Side-chain swaps in an antibody Fv against a FeoA domain-containing protein

The starting design was an antibody Fv, modelled with its heavy chain (HC) and light chain (LC) closing around a loop of its target, a FeoA domain-containing protein from Actinomycetaceae. Every structure and every effect on binding described here was computed, not measured.

Target: MTATEMPLARARAGSLVELTNLHMPTTLRMQELGLRAGAHAAVAARGAFGGVVLNVAGSRLAVDRHSAQLITVRTLGDAA

Starting design: VH: EVQLVESGPSLVKPSQTLSLTCSVTGDSKTYVSLNWIRKFPGNKLEFMGYIDDDGDIIYKPSLKSRISITRDTSKNQYFLQLNSVTAEDTATYYCARYKLDEDTDIVTDAYWGQGTSVTVSS VL: DIQMTQTTSSLSASLGDGITISCRASQDIINLLNWYQQKPDGTVKLLIYYASNLASGVPSRFSGSGSGTDYSLTISNLEQEDIATYFCQQYAGESLTFGGGTKLEIK

Predicted starting complex, target first:
């Protein structure tokens, strides 16, 4: 059991997260940014329709709500 | 090509339930969000809530206790109920279909109905 | 709640002019912003999505720009059909919110 693990879809905007698992195939864009288990990302925004915008290695990545439910994360604190 | 038509009563008495229908034609049913939006006298717009293609529903928090959004996917119709209306609910009511990018949920298109005017008065 | 502010409630301009309408968010909305045109008859049309992308069928004289909290809609070579009210709308928060609108008049 991990006390802070949650779906990416539930991570707060402004938080820094570590991806713990991806329960879906990655897109080409995700692969290009190295988005995999162990990767760090900042949650830049949560959209009203359930999608999430991440900052990963200085680049923005938008993730649809379905994928965001299938990616689990651990919060690392507030992003700078 | 996408057409949305709002229908329902133009006059509702205070304390009653406002019931509106949005009929949608000419559209795919995937990666969409069907939104209810109203325009008050004075031209201010307020988002009320949406239902997406998975059937998931989001309501504006201030309306959550008295709003209900449902759908009939076989007829491509969407329904809004607003309970316990007052004069402050007088507005033009719109349904709007937002198309979402399947990989990002960024809005890429939107079609609005013509709106239906509803007056809440004794 | 993310507040959207359009400080200019009305504008008057001549045919052929260019104008810019500003929209400011109370917090960073990461380009999750649309611009709409509402004609006097009540018809609403999407102009710009994701802050800067031109919607299908919209003339190229419309453009959007901005980032963070500050966004703009620019209309060049104004035509009579551009008489309308223009709204920005964000979808970065839990609830969608709209700017107060900017009414454009052609003199």
């Amino acid at each position: 059991m991990t006390a802070t693990e949650m779906p990416l879809a539930r991570a707060r905007a402004g938080s820094l997260v570590e991806l713990t698992n991806l329960h879906m195939p990655t897109t080409l864009r995700m692969q290009e940014l190295g988005l995999r288990a162990g990767a760090h990302a900042a949650v830049a925004a949560r959209g009203a329709f359930g999608g999430v915008v991440l900052n990963v290695a200085g680049s923005r990545l938008a993730v649809d709500r379905h994928s965001a439910q299938l990616i689990t994360v651990r919060t690392l604190g507030d992003a700078a | 090509e996408v057409q949305l038509v709002e229908s329902g009563p133009s006059l509702v008495k205070p304390s009653q339930t406002l019931s509106l229908t949005c009929s949608v034609t000419g559209d795919s049913k995937t990666y969409v969000s069907l939104n209810w939006i109203r325009k008050f006298p004075g031209n201010k717009l307020e988002f009320m809530g949406y239902i997406d293609d998975d059937g998931d529903i989001i309501y504006k928090p201030s309306l959550k206790s008295r709003i209900s959004i449902t759908r009939d996917t076989s007829k491509n119709q969407y329904f809004l109920q607003l309970n316990s209306v007052t004069a402050e609910d007088t507005a033009t009511y719109y349904c709007a279909r937002y198309k979402l990018d399947e990989d990002t949920d960024i809005v890429t298109d939107a079609y609005w109905g013509q709106g239906t005017s509803v007056t809440v008065s004794s | 709640d993310i507040q959207m502010t359009q400080t200019t409630s009305s504008l008057s301009a001549s045919l052929g002019d260019g104008i810019t309408i500003s929209c400011r968010a109370s917090q960073d909305i990461i380009n999750l912003l649309n611009w709409y045109q509402q004609k006097p008859d009540g018809t609403v049309k999407l102009l710009i999505y994701y802050a800067s992308n031109l919607a299908s069928g919209v003339p190229s004289r419309f453009s959007g720009s901005g980032s963070g909290t500050d966004y703009s809609l620019t209309i060049s070579n104004l035509e009579q059909e551009d008489i309308a009210t223009y709204f920005c709308q964000q979808y970065a928060g839990e609830s969608l919110t709209f700017g107060g609108g900017t009414k454009l008049e052609i003199k």

Numbering is sequential along each chain; binder residues carry HC or LC, and those without a prefix belong to the target. The loop presented F49 to a pocket lined by HC S33, HC Y50, HC Y98, HC L100, HC V107, LC Y91 and LC L96. Next door, the backbone of A48 hydrogen-bonded to HC Y50 and to the main chain of LC Y91 and LC G93. On a target helix, R65 formed salt bridges with HC D52, HC D53, HC D54 and HC D105, while LC I30 lay across the strand residues A44, A45, V53 and R60. Each round made one swap in the incumbent, the best design up to that point.

1. With LC L96N introduced, the predicted affinity for the target fell. The leucine, in CDR-L3, had rested against A48 and F49, and the asparagine variant could not be placed reliably on the target. A polar amide was probably a poor substitute for hydrocarbon beside a methyl group and a phenyl ring.

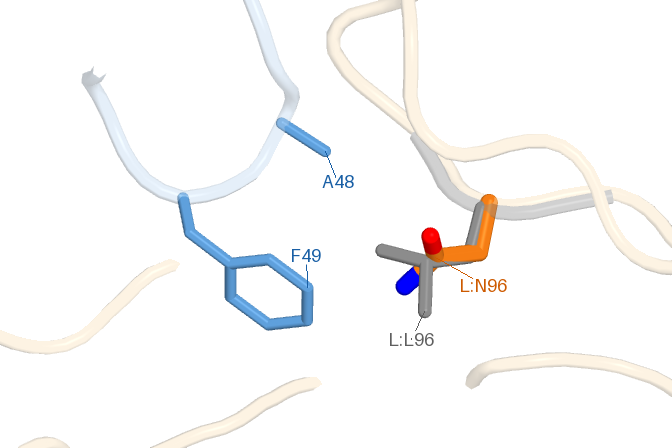
LC L96N laid onto the earlier design's pose beside target A48 and F49, with the old side chain gray, the new one orange and target residues blue. Throughout, dashed lines are the polar contacts of just the one model drawn; the text follows the consensus of the predictions, so the two can differ.

2. Modelled binding with HC Y98F held about level, and the starting design remained the incumbent. Either ring at this CDR-H3 position lay against F49, although LC L96 lost its contact with A48 in the variant. The tyrosine hydroxyl apparently contributed little.

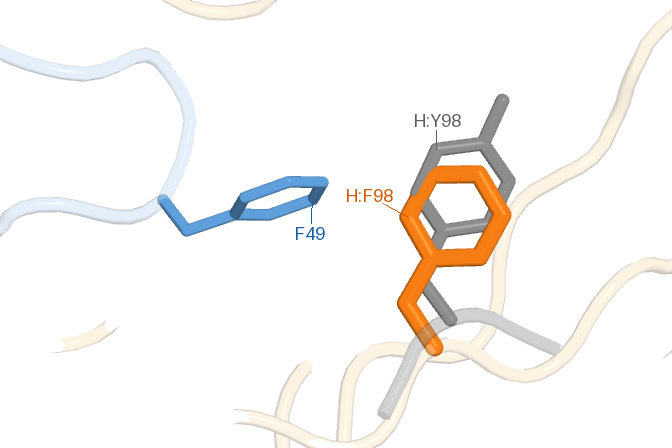
HC Y98F beside target F49.

3. HC L100F likely disfavored complex formation. This CDR-H3 leucine had formed part of the wall around F49, and with phenylalanine there the model gave no dependable arrangement of the complex. Since both residues are hydrophobic, I suspect the trouble was shape, with a larger, rigid ring crowding the pocket.

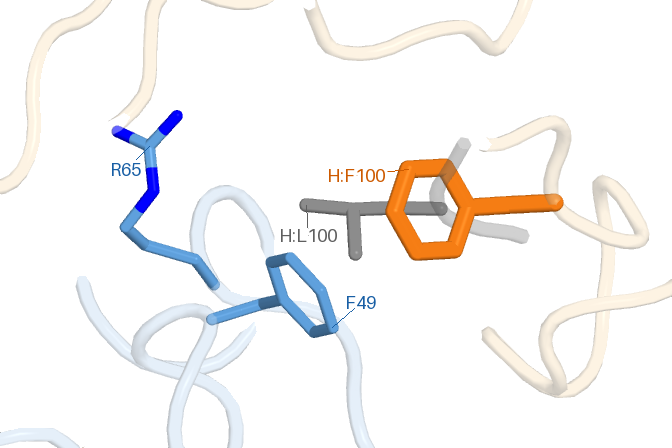
HC L100F with target F49 and R65.

4. Due to LC L32F, the predicted interaction was reinforced, and the variant became the incumbent. The CDR-L1 leucine had only grazed A45, G47 and V53, whereas the phenylalanine settled onto G47 and V53. Glycine leaves a strand's backbone exposed, which plausibly suited a flat ring. Elsewhere, HC D103 came to rest on T27, and HC D105 traded its salt bridge with R65 for a hydrogen bond to the G51 backbone.

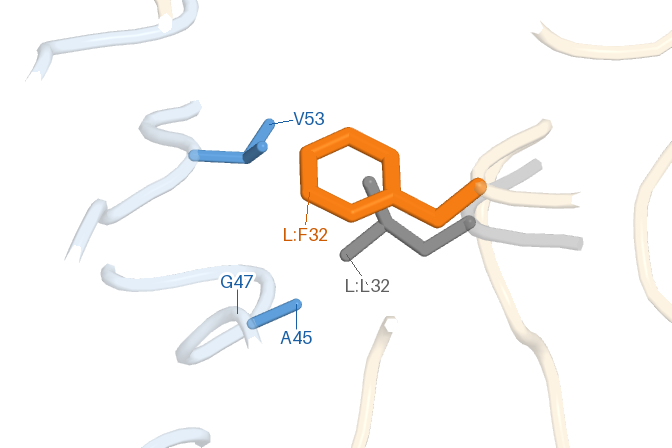
LC L32F with target A45, G47 and V53.

5. Set against HC D105K, the incumbent was predicted to be by far the better binder. The CDR-H3 aspartate had tucked against G51, D64 and R65, hydrogen-bonding to the backbones of G51 and R65. The lysine variant had no trustworthy placement. A long cationic side chain cannot accept hydrogen bonds as a carboxylate does, and it may also have been repelled by R65.

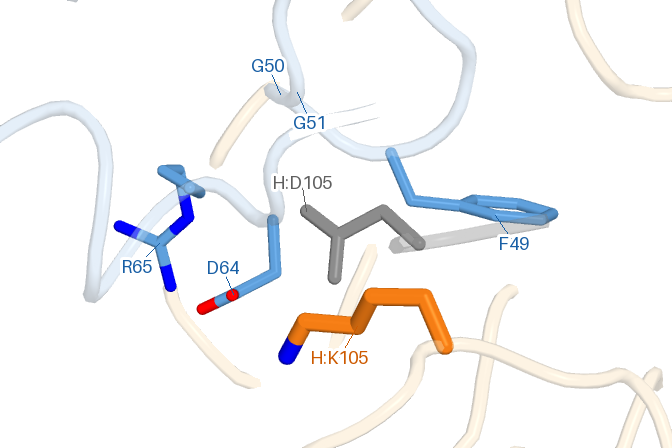
HC D105K among target F49, G50, G51, D64 and R65.

6. With HC D105S introduced, the computed affinity dropped. Again the complex was too uncertain to read new contacts from. Serine adds neither bulk nor positive charge, so its failure suggested that the aspartate itself mattered, perhaps because one short hydroxyl could not bridge the G51 and R65 backbones.

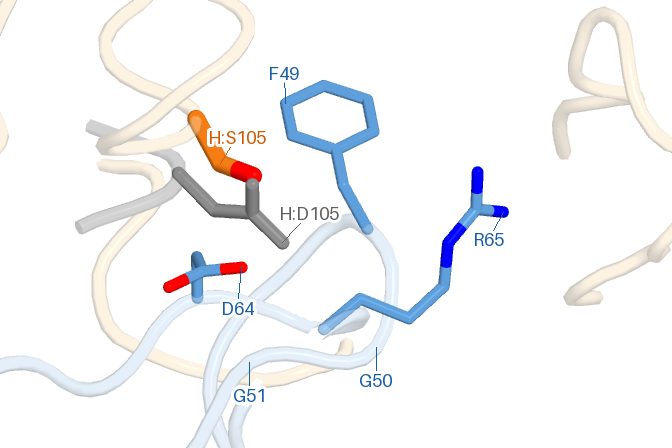
HC D105S among target F49, G50, G51, D64 and R65.

7. Predicted binding with HC E102S was essentially unchanged, so the incumbent stayed. Glutamate and serine alike only brushed D64 from this part of CDR-H3. Removing an acid near another acid might have been expected to help, but the position seemed too peripheral for that alone to register.

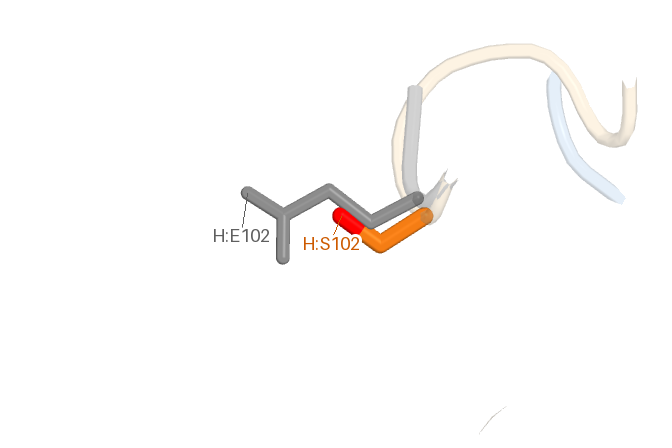
HC E102S, with no target residue near enough to be drawn.

8. LC I30V was predicted to favor complex formation strongly, and it was carried forward. In the incumbent this CDR-L1 isoleucine sat against A45, V53 and R60, and valine kept the same partners, so the contacts did not explain so large a gain. Possibly a branched side chain one carbon smaller fitted the strands with less strain.

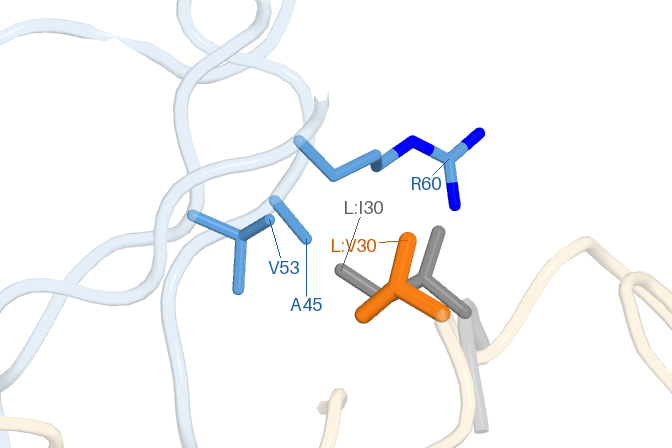
LC I30V with target A45, V53 and R60.

9. Due to HC D53E, the modelled interaction was undermined. The CDR-H2 aspartate had made a salt bridge with R65, while glutamate merely skimmed R65 and H66. The charge was unchanged, so the extra methylene presumably carried the carboxylate out of position for pairing with the arginine.

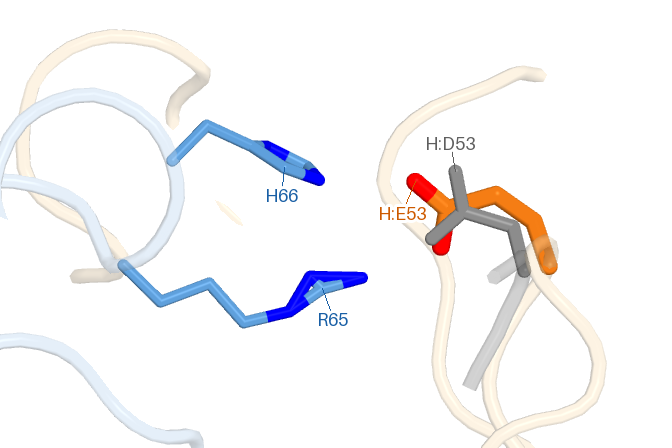
HC D53E beside target R65 and H66.

10. Compared with the reversion LC F32L, the incumbent remained much the better binder in the prediction. The ring's seat on G47 and V53 gave way to glancing contact with V53 and A62. LC D28 picked up packing and a backbone hydrogen bond with R60, and LC E94 a main-chain bond with R46. However, HC D53 lost its salt bridge to R65, HC D54 its hydrogen bond to H66 and HC D103 its contact with T27. As in round 4, the ring appeared to influence how the heavy chain sat too.

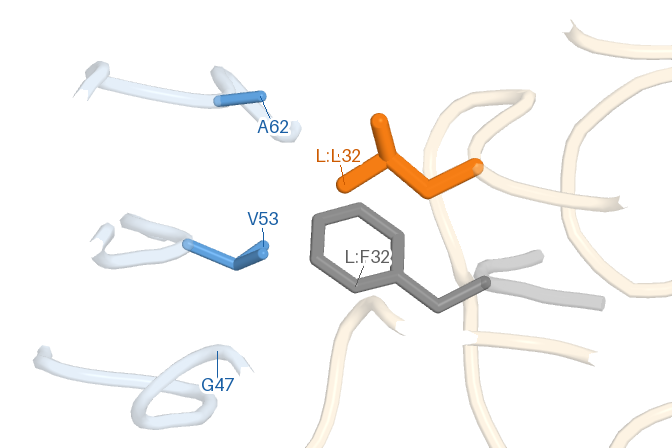
LC F32L with target G47, V53 and A62.

11. With LC E94Y in place, the expected affinity declined. The CDR-L3 glutamate had no persistent partner on the target; tyrosine reached A48, and LC F32 added a contact with A45. Meanwhile HC D105 lost its hydrogen bond to the G51 backbone, which may have cost more than the new packing was worth.

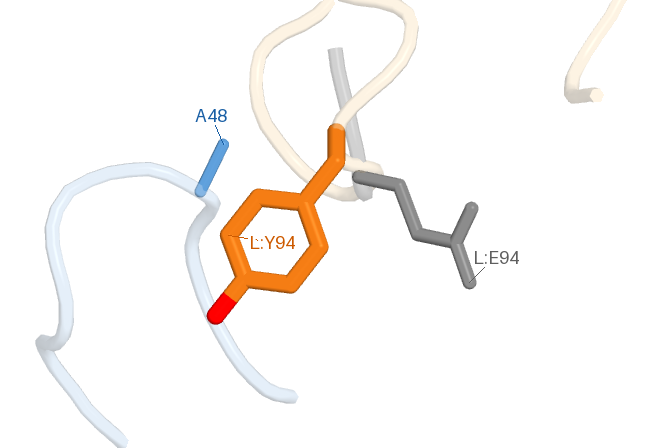
LC E94Y beside target A48.

12. Computed binding with HC D54E worsened sharply. Locally little seemed amiss: the CDR-H2 glutamate kept the salt bridge with R65 and the hydrogen bond to H66, and even leaned on that histidine. The visible loss was again the bond from HC D105 to G51. The longer acid may have kept its partners by nudging the helix away, though the contacts accounted poorly for the size of the drop.

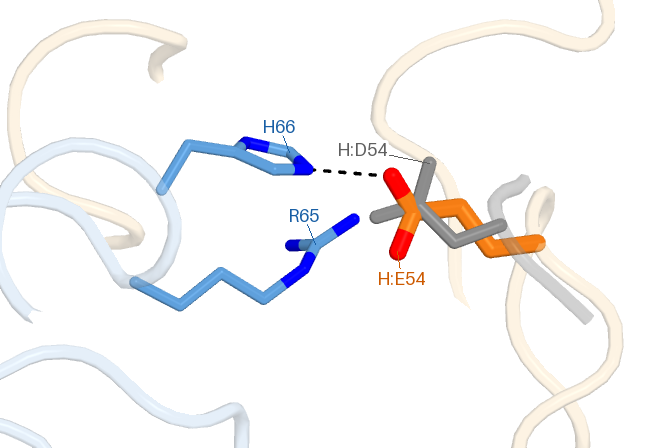
HC D54E beside target R65 and H66.

13. LC V30L likely disfavored complex formation, and by a wide margin. Leucine still met V53 and R60 but touched A44 instead of A45, while LC F32 came off G47 and HC D105 lost its bond to G51. With valine having beaten both isoleucine and leucine, the simplest reading was that extra bulk here interfered with the seating of the Fv.

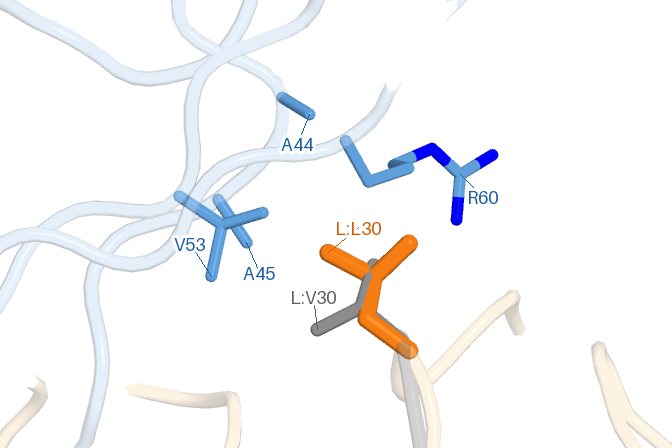
LC V30L with target A44, A45, V53 and R60.

14. Due to HC E102R, the predicted interaction was strengthened, giving a new incumbent. Arginine, like glutamate, hardly reached D64, but HC Y31 in CDR-H1 now lay against R65 and hydrogen-bonded to it. Since serine had been neutral here, removing the acid was unlikely to be the whole story. A longer-range attraction to D64 or a small adjustment of the loops could have supplied the gain.

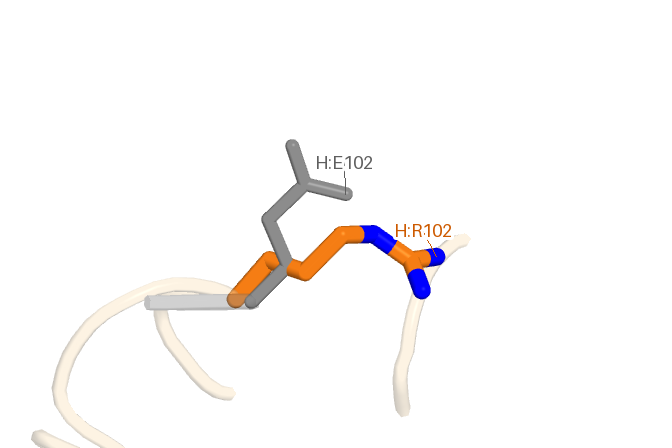
HC E102R, with no target residue near enough to be drawn.

15. With LC A92V, the incumbent was outperformed as a predicted binder, and the swap was kept. Both side chains at this CDR-L3 position made only marginal contact with A45, R46, G47 and A48, but the neighboring LC G93 gained a main-chain hydrogen bond with R46. Valine favors extended backbone and may have helped align that pairing. The gain came despite HC D53 losing its salt bridge with R65 and HC Y98 leaving F49.

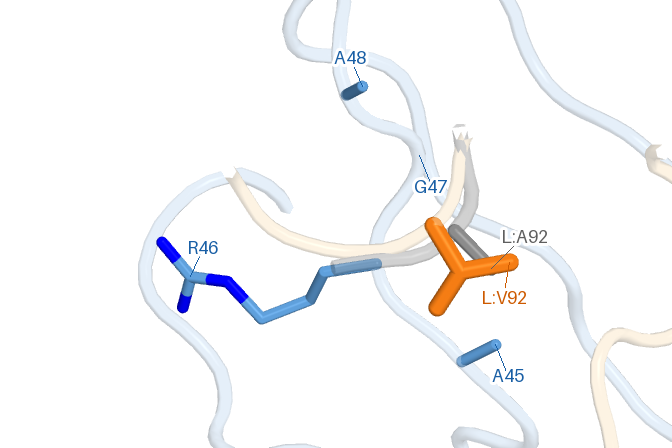
LC A92V alongside target A45, R46, G47 and A48.

16. With LC N31Y introduced, the modelled affinity fell steeply. The CDR-L1 asparagine had made no lasting contact, whereas tyrosine lay against R60. HC D53 regained its salt bridge with R65, HC Y98 returned to F49 and HC D105 pressed against R65. Against that, a salt bridge that LC D28 had by then formed with R60 disappeared, as did the contact of HC D103 with T27 and the bond from HC D105 to G51. The ring may have displaced a more valuable partner of R60.

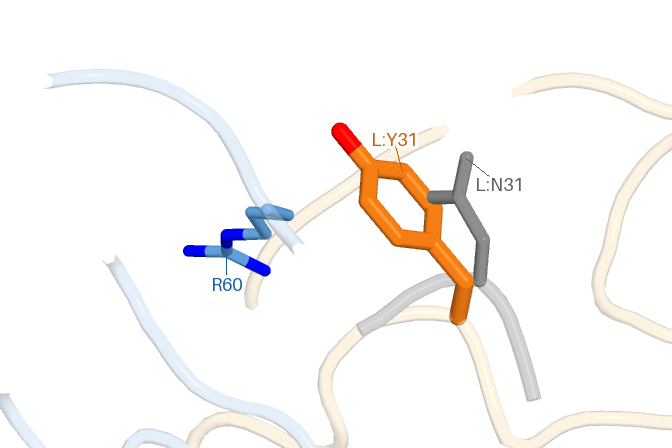
LC N31Y beside target R60.

17. Predicted binding with LC Y91R deteriorated badly. This CDR-L3 tyrosine had done double duty, its ring against F49 and its main chain bonded to that of A48. No convincing pose emerged for the arginine variant. Most likely the swap removed an aromatic wall of the pocket and put a charge where it was costly to bury.

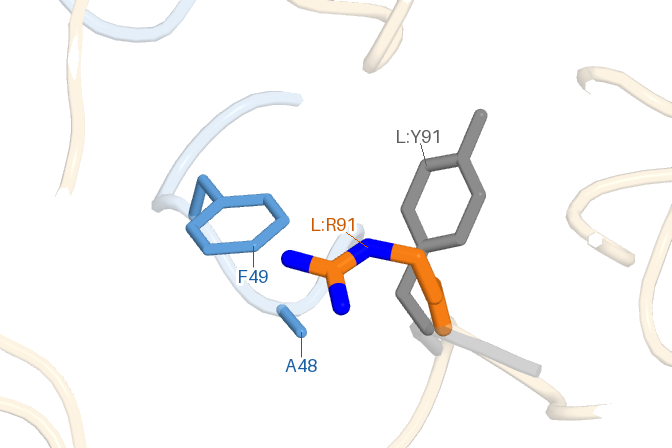
LC Y91R laid onto the earlier design's pose, with target A48 and F49.

18. HC D105Q was predicted to disfavor complex formation heavily. The aspartate had sat close to the like charge of D64, and neutral glutamine stayed against that residue but lost the hydrogen bonds to the G51 and R65 backbones. The Fv also moved: HC Y31 left R65 and H66, HC I58 met R65, HC Y50 bonded to the F49 backbone and LC F32 reached A48. Together with lysine and serine, this suggested that a short carboxylate's backbone bonds outweighed any repulsion from D64.

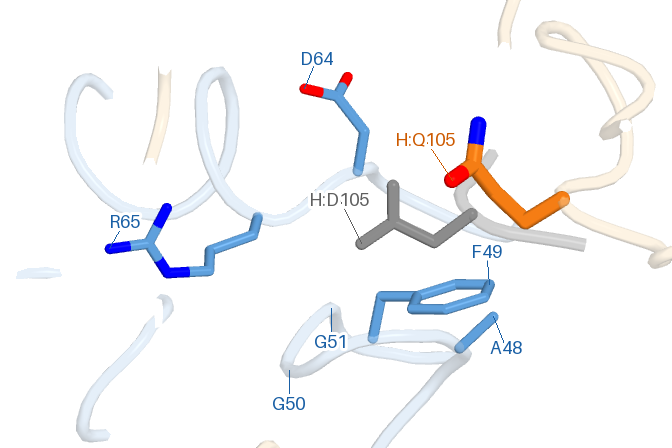
HC D105Q among target A48, F49, G50, G51, D64 and R65.

The best design overall was the incumbent from round 15, carrying HC E102R + LC I30V + LC L32F + LC A92V. It was predicted to bind far better than the starting design, and its interface was modelled with confidence.

Final design: VH: EVQLVESGPSLVKPSQTLSLTCSVTGDSKTYVSLNWIRKFPGNKLEFMGYIDDDGDIIYKPSLKSRISITRDTSKNQYFLQLNSVTAEDTATYYCARYKLDRDTDIVTDAYWGQGTSVTVSS VL: DIQMTQTTSSLSASLGDGITISCRASQDIVNFLNWYQQKPDGTVKLLIYYASNLASGVPSRFSGSGSGTDYSLTISNLEQEDIATYFCQQYVGESLTFGGGTKLEIK

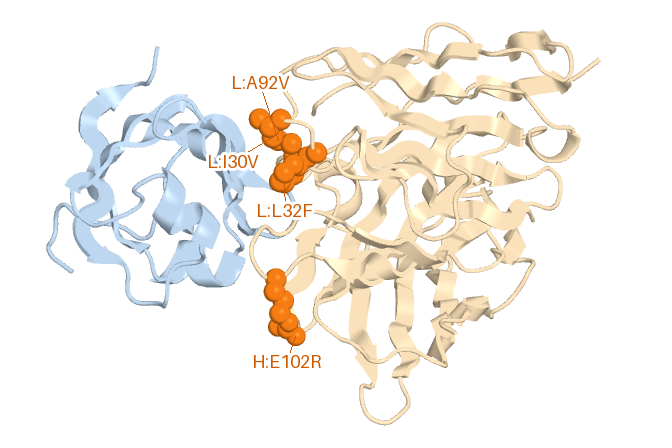
The whole final complex, with the target pale blue, the binder pale orange and the side chains that differ from the start as orange spheres.

The predictions favored a binder that enclosed F49 in a close-fitting, largely nonpolar pocket and hydrogen-bonded to the target backbone at R46 and A48. That meant keeping leucine at HC 100 and LC 96 and tyrosine at LC 91, while HC 98 tolerated phenylalanine. Around R65 and H66 they favored short acids, especially HC D54, along with HC D105 for the G51 and R65 backbones. HC Y50 and HC D52 also held their contacts in the final model, but were never varied.

Along the strands, the preference was for a compact valine at LC 30 and a flat phenylalanine at LC 32. Valine at LC 92 and arginine at HC 102 helped from the margins, apparently indirectly. The changes to avoid were an amide, a charge or extra bulk in the F49 pocket, longer acids in CDR-H2, replacing HC D105, and tyrosine at LC 31 or LC 94. A new contact was no guarantee of better predicted binding, and every variant seen to lose the bond between HC D105 and G51 fared worse.